Q: A tryptophan on a strand lies at the heart of this site on the molybdopterin synthase catalytic subunit from Pseudomonadota.

The target is: MILVQEADFDTAALTAGLRAKAGSQAGALVTFTGYVRDYAPGQATETLYLEHYPGMCERELEAIARRARERWQLAGTVIAHRIGALPREDQIVFVAAASAHRGDAFQACEFMIDALKTRAPFWKRETLADGNRFWVQQRVEDDTRTHAWEENKDKP

The starting minibinder is: HHHHLSAEELSKLLEALEKELKKFIKKYDDGELTPEQFLKKMREFRRIAQDYMAKGDVTEENEKKLEKIKEMFKEYYQKFFEKNR

Co-folded model of the target and the binder:
Amino acid sequence: MILVQEADFDTAALTAGLRAKAGSQAGALVTFTGYVRDYAPGQATETLYLEHYPGMCERELEAIARRARERWQLAGTVIAHRIGALPREDQIVFVAAASAHRGDAFQACEFMIDALKTRAPFWKRETLADGNRFWVQQRVEDDTRTHAWEENKDKP
Amino acid sequence: HHHHLSAEELSKLLEALEKELKKFIKKYDDGELTPEQFLKKMREFRRIAQDYMAKGDVTEENEKKLEKIKEMFKEYYQKFFEKNR
Repeated sequence: MILVQEADFDTAALTAGLRAKAGSQAGALVTFTGYVRDYAPGQATETLYLEHYPGMCERELEAIARRARERWQLAGTVIAHRIGALPREDQIVFVAAASAHRGDAFQACEFMIDALKTRAPFWKRETLADGNRFWVQQRVEDDTRTHAWEENKDKP
Repeated sequence: HHHHLSAEELSKLLEALEKELKKFIKKYDDGELTPEQFLKKMREFRRIAQDYMAKGDVTEENEKKLEKIKEMFKEYYQKFFEKNR
């Protein structure tokens, strides 16, 4: 399941839906929820703005989830991602993977999180509580993690 | 190398990026790239533009230059979807 929307999502409902779809063979379900956090100590983030071209975000997220399902034995996957203006402390993204084995569920969830941080086609801007606005820079560690997955793409 | 960019430096880099983006898109239009190669490079161009904006003095003029680049992305993503439906 891929959701791209401005409105908030319900992680409990998404988890329950994945559990129901995965069925009795899925012994493990791993989730990740990303939130808007403060930019720095003493400088609260007021708003995170995520802009994308309609259809491209959904396409890239579906490709990520498909690559995860091809690489690991998964009973199901979820990526729910918000777009537009996100207030401080709001949910940004929910990623989940269900599998018969916890190792596959953990690795697939981590892979999808790392991949979306580098491949998801968002223009990112933040406004701080003091009104200062800035463009978000890609983190070097995100590139490193994505590269590591590409080097090991054929490993169980 | 974390270097702050003046408004003039940012302006020149955005103009150069726009020119490189136009050349790249022409290669795709001419059939010189696979869909995967095109999308990978488009992700790189977006990242470079956003990093320039993160490192530089953002002026109204430079925001307008970024908007031109964004419109190029919108136009070519739409062409990409129509071509690869």

How do they meet?

A: Binder helices 2 and 3 gather around that tryptophan, W123, and reach target Y53, M56 and W135. The structures and the direction of every binding change come from computation, with no measurement to confirm them. Each step mutates the reference, the best design so far.

Q: Binder R46, in helix 2, touches target P121 and W123 and hydrogen-bonds to the A120 backbone. What does R46->M do?

A: It is predicted to boost binding and enters the reference. Methionine keeps P121 and W123 and adds target Y53 and F122, suggesting that a flexible nonpolar chain suits this ring-lined patch. Binder Q50 gains a hydrogen bond to the target's F122 backbone, while those to V136 and Q138 disappear from the interface.

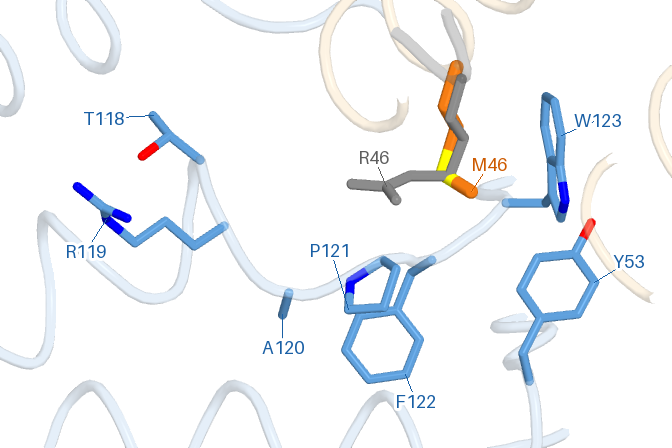
R46->M near target Y53, P121, F122 and W123, with the old side chain gray, the new one orange and target residues blue. Only one of the repeated predictions is pictured each time, with dashes for its possible hydrogen bonds; only those that persist from model to model count as bonds in the text.

Q: Binder Q50 hydrogen-bonds to the target backbone at F122 and K124. K70, in helix 3, pairs with target E51 and makes a backbone hydrogen bond with Y53. Both touch W123. What about Q50->H with K70->W?

A: Predicted binding is much weaker, and no reliable bound arrangement emerges. Trading polar links for bulky rings may be responsible, but neither mutation is isolated.

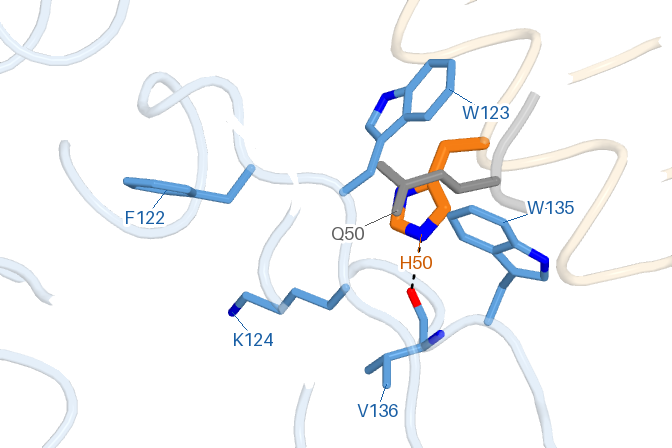
Q50->H beside target F122, W123 and K124.

Q: Binder M46 contacts target Y53, P121, F122 and W123, while loop residue V58 grazes target W135. How do M46->I and V58->Y fare?

A: The calculation strongly disfavors them. Isoleucine retains only W123, and tyrosine finds no lasting partner. The shorter, branched isoleucine probably lacks methionine's reach, though the tyrosine could contribute.

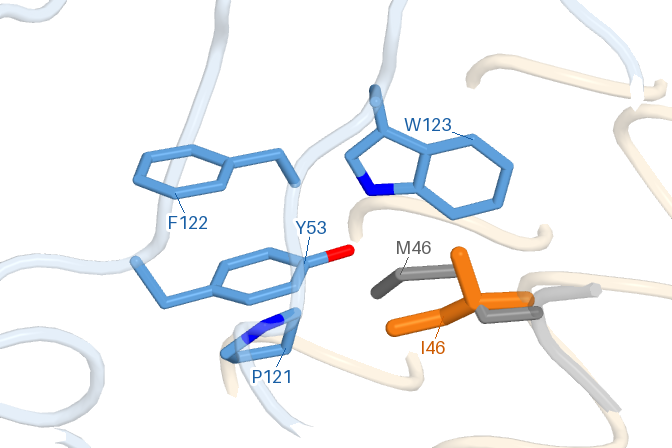
M46->I with target Y53, P121, F122 and W123.

Q: Take K70->L with F80->W. The binder's lysine forms the salt bridge to target E51, and its helix 3 phenylalanine rests against target M56 and R59.

A: This is expected to be a far weaker binder, and it cannot be placed with confidence. Leucine cannot form a salt bridge, a plausible cost shared with K70->W, but each comes with a second mutation.

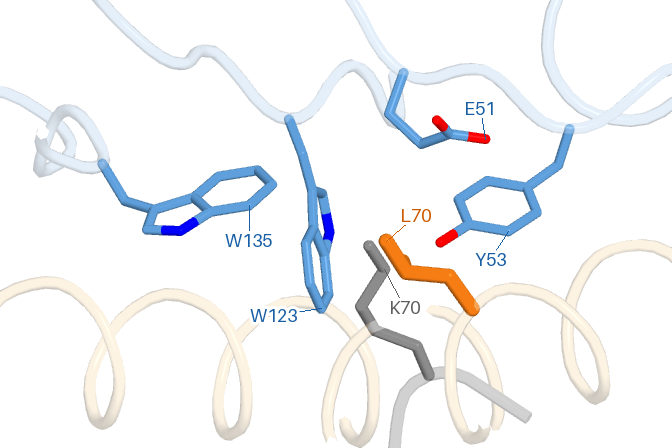
K70->L near target E51, Y53 and W123.

Q: In helix 2, R47 lies against target Q138 and D51 hydrogen-bonds to target Q137. What follows from R47->T and D51->H?

A: Predicted binding is weaker. Each new side chain only brushes its glutamine, so a looser hold on this target loop may be the cause.

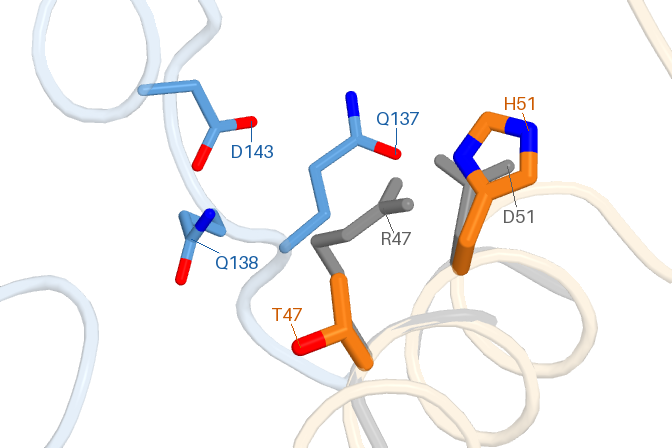
R47->T and D51->H with target Q137, Q138 and D143.

Q: Binder D51 has that hydrogen bond, and K55, also in helix 2, skims target Q137. And D51->E with K55::R, that is, K55->R?

A: The pair is predicted to be neutral, so the reference stays. Both charges are preserved and both residues touch Q137 lightly. The lost hydrogen bond seems to matter little.

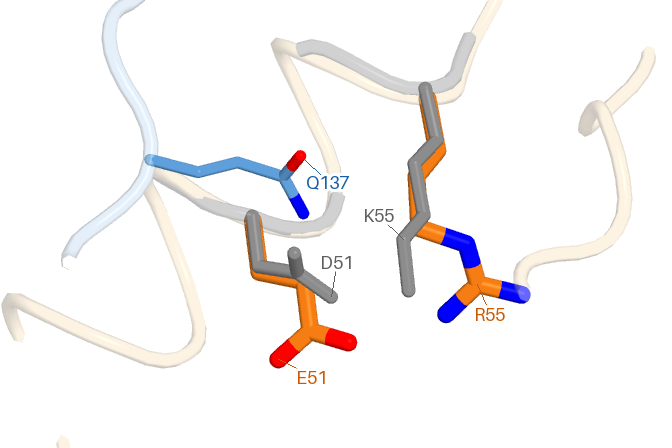
D51->E and K55->R beside target Q137.

Q: F73, in binder helix 3, sits against target Y53 and W123. What happens with F73->Y?

A: It is predicted to diminish binding sharply. The ring keeps W123 but exchanges Y53 for target M56. The added hydroxyl may be hard to accommodate between aromatic neighbors.

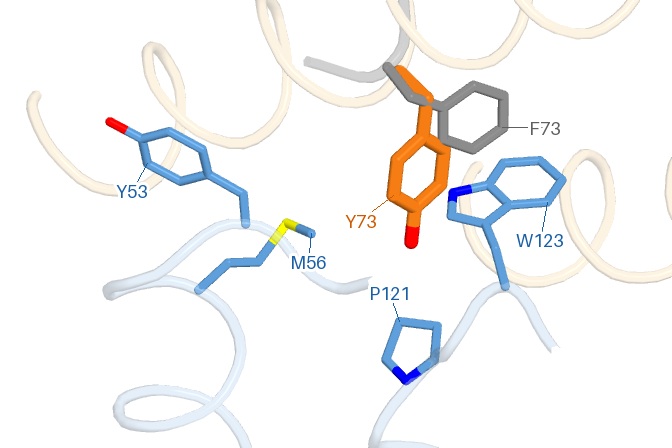
F73->Y among target Y53, M56, P121 and W123.

Q: What about Q50->F alone, replacing the binder glutamine that bonds to the target's F122 and K124 backbone?

A: It is strongly disfavored by the calculation, leaving no trustworthy complex to inspect. Glutamine's amide can both donate and accept hydrogen bonds. Neither phenylalanine nor the earlier histidine is likely to reproduce its fit against the backbone.

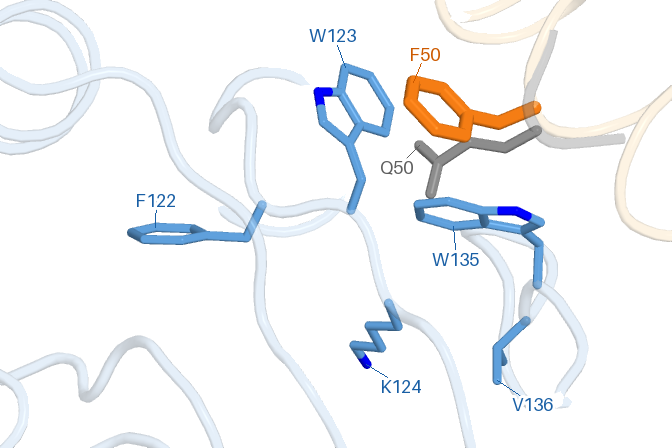
Q50->F beside target F122, W123 and K124.

Q: Binder H1, at the chain's start, has no stable target contact, while F73 touches target Y53 and W123. How does H1->S with F73->I do?

A: Predicted binding is stronger, and both mutations carry forward. Serine also lacks a stable contact, and isoleucine keeps both aromatic partners. A smaller nonpolar residue may fit better there, although this step cannot separate the two mutations.

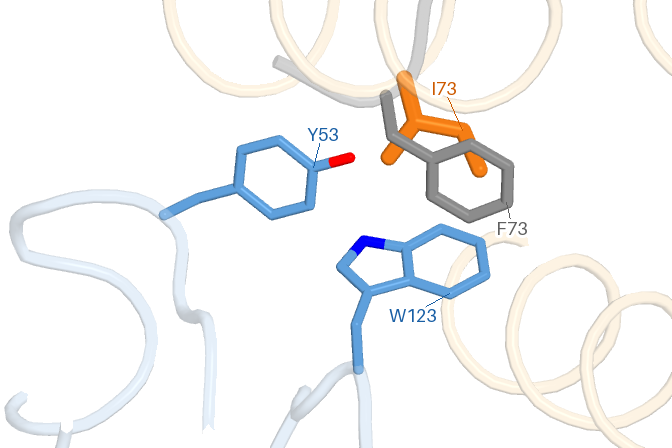
F73->I with target Y53 and W123.

Q: K74, in binder helix 3, leans on target Y53. What does K74->G bring?

A: It is predicted to be beneficial and is kept. Glycine hardly reaches Y53 and usually destabilizes helices, so the contacts do not explain the gain.

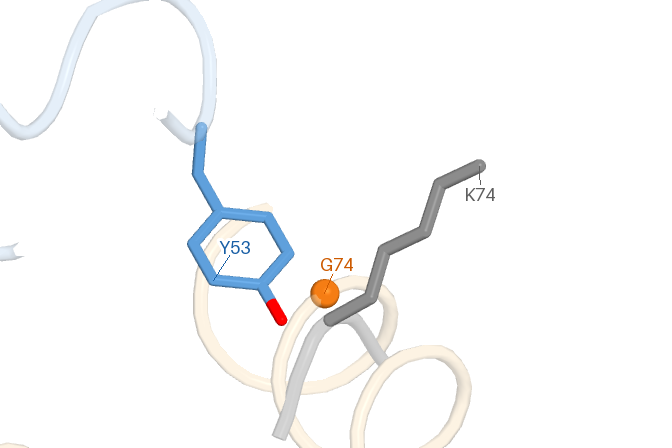
K74->G beside target Y53.

Q: Further along that helix, Y77 touches target Y53 and M56, and F81 touches target G55 and M56. What of Y77->F with F81->L?

A: The calculation favors the pair, which joins the reference. Those contacts persist, while F77 adds target P121 and L81 adds target R59. Shedding a hydroxyl and a rigid ring may let the helix settle more snugly, with each mutation's share unknown.

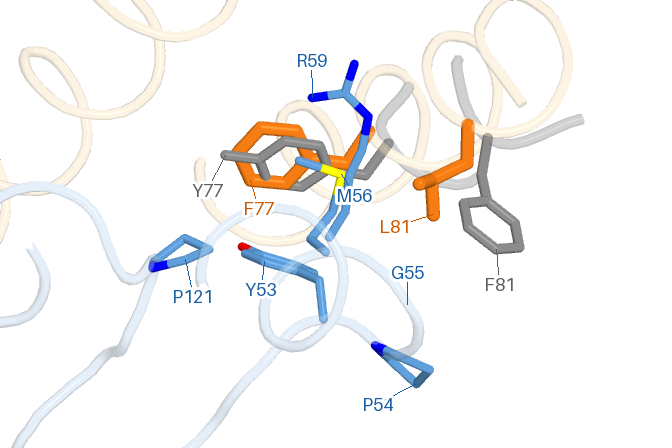
Y77->F and F81->L with target Y53, G55, M56, R59 and P121.

Q: E36, in binder helix 2, forms a salt bridge with target R119. How does E36->S compare?

A: Predicted binding is about the same, and E36 stays. Serine makes no steady contact, so the bridge apparently adds little, perhaps because water competes for both charges.

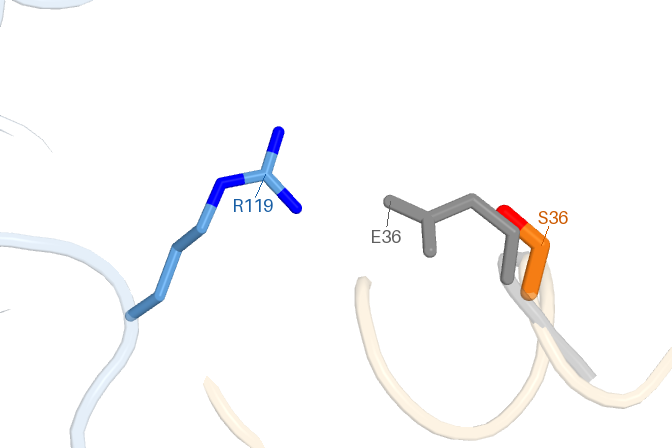
E36->S near target R119.

Q: Binder D51 bonds to target Q137, and G74 just grazes target Y53. What about D51->N with G74->R?

A: This step is predicted to be neutral and is not kept. Asparagine contacts Q137 and bonds to the target's Q138 backbone, and arginine lies against Y53. Meanwhile, binder Q50 swaps its F122 bond for packing against target K124 and W135, and binder L81 loses R59. Gains and losses may cancel, so position 74 shows no simple preference for small residues.

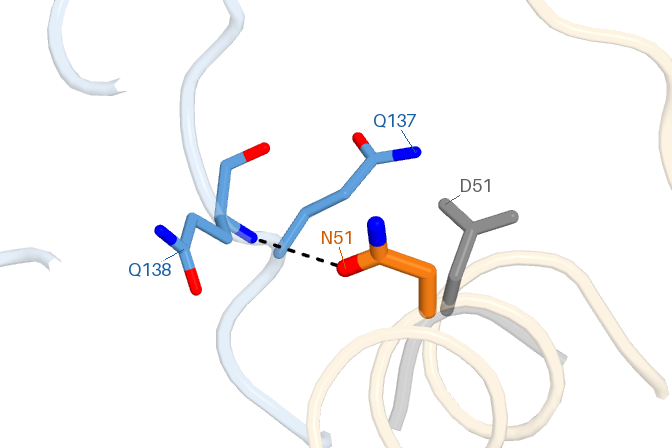
D51->N with target Q137 and Q138.

Q: Binder I73 contacts target Y53 and W123. What does the reversal I73->F do?

A: It is predicted to be deleterious, so isoleucine stays, its advantage now isolated. Phenylalanine has the same partners, and binder N84 gains a backbone hydrogen bond with target R59, but binder F77 loses target P121. The larger ring may crowd its neighbor.

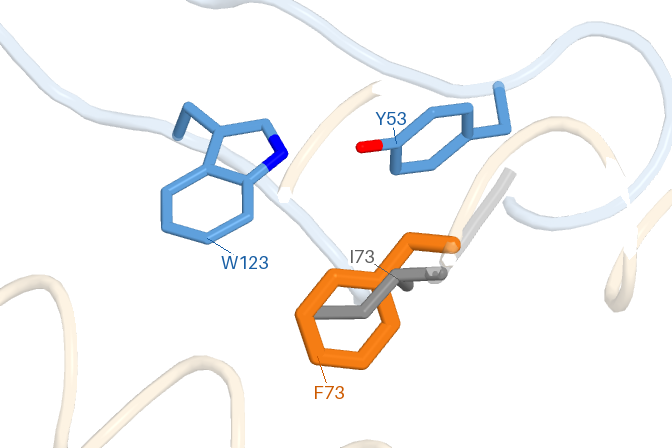
I73->F with target Y53 and W123.

Q: Binder R47 rests on target Q138, and K55 skims target Q137. How about R47->P with K55->L?

A: The result is expected to be a weaker binder. Proline keeps Q138 and leucine settles against Q137, but binder Q50 shifts its F122 bond to target V136, and binder E36 and D51 lose their polar links. Proline may distort helix 2, though its effect is not isolated.

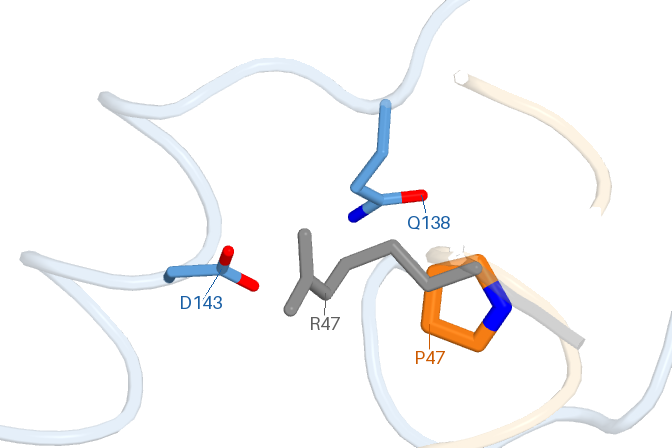
R47->P near target Q138 and D143.

Q: And K55->N alone, at that light contact with target Q137?

A: Predicted binding is essentially unchanged, and the reference stands. Asparagine also only brushes Q137. Binder E36 and D51 again lose their links, suggesting that these are dispensable.

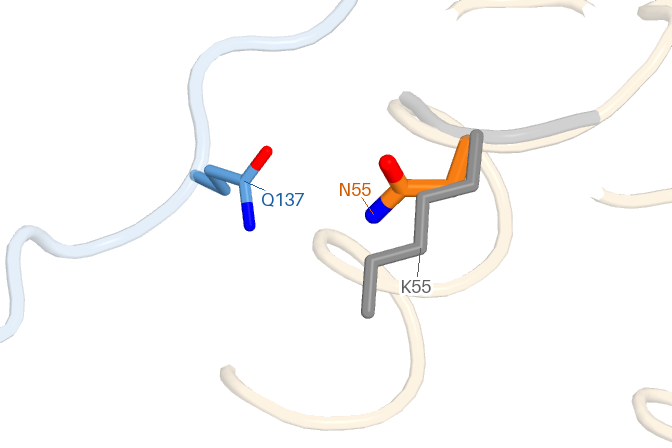
K55->N beside target Q137.

Q: Which design comes out best overall?

A: The one carrying H1->S, R46->M, F73->I, K74->G, Y77->F and F81->L. Its predicted binding is much stronger than the starting design's, and its interface is confidently modelled.

Its sequence is: SHHHLSAEELSKLLEALEKELKKFIKKYDDGELTPEQFLKKMREFMRIAQDYMAKGDVTEENEKKLEKIKEMIGEYFQKFLEKNR

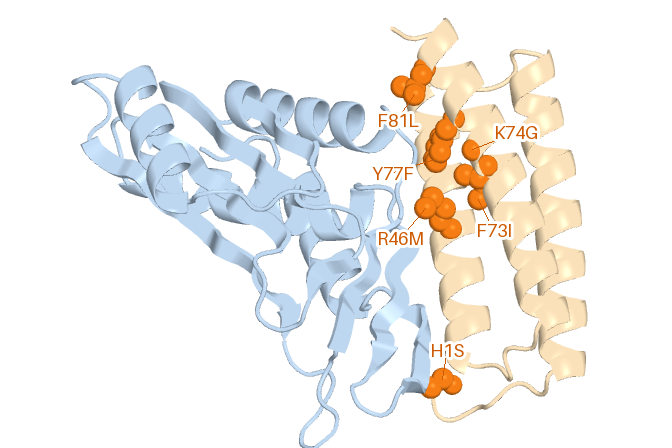
The final complex, with the target pale blue, the binder pale orange and side chains that differ from the start as orange spheres.

Q: What does this target want from a binder?

A: The predictions favor well-fitted nonpolar side chains around target W123, Y53, P121 and M56: flexible methionine at binder position 46, compact isoleucine at 73, and phenylalanine at 77 together with leucine at 81. They favor keeping binder Q50 for its hydrogen bonds to the target backbone. Binder K70, facing target E51, and R47, facing target Q138, also look worth keeping, though that evidence comes only from paired mutations. Binder positions 36, 51 and 55 tolerate some polar replacements.

The calculations argue against aromatic rings at binder positions 50 and 73, especially phenylalanine at 50 and tyrosine at 73, and less certainly against isoleucine at 46 or proline within helix 2.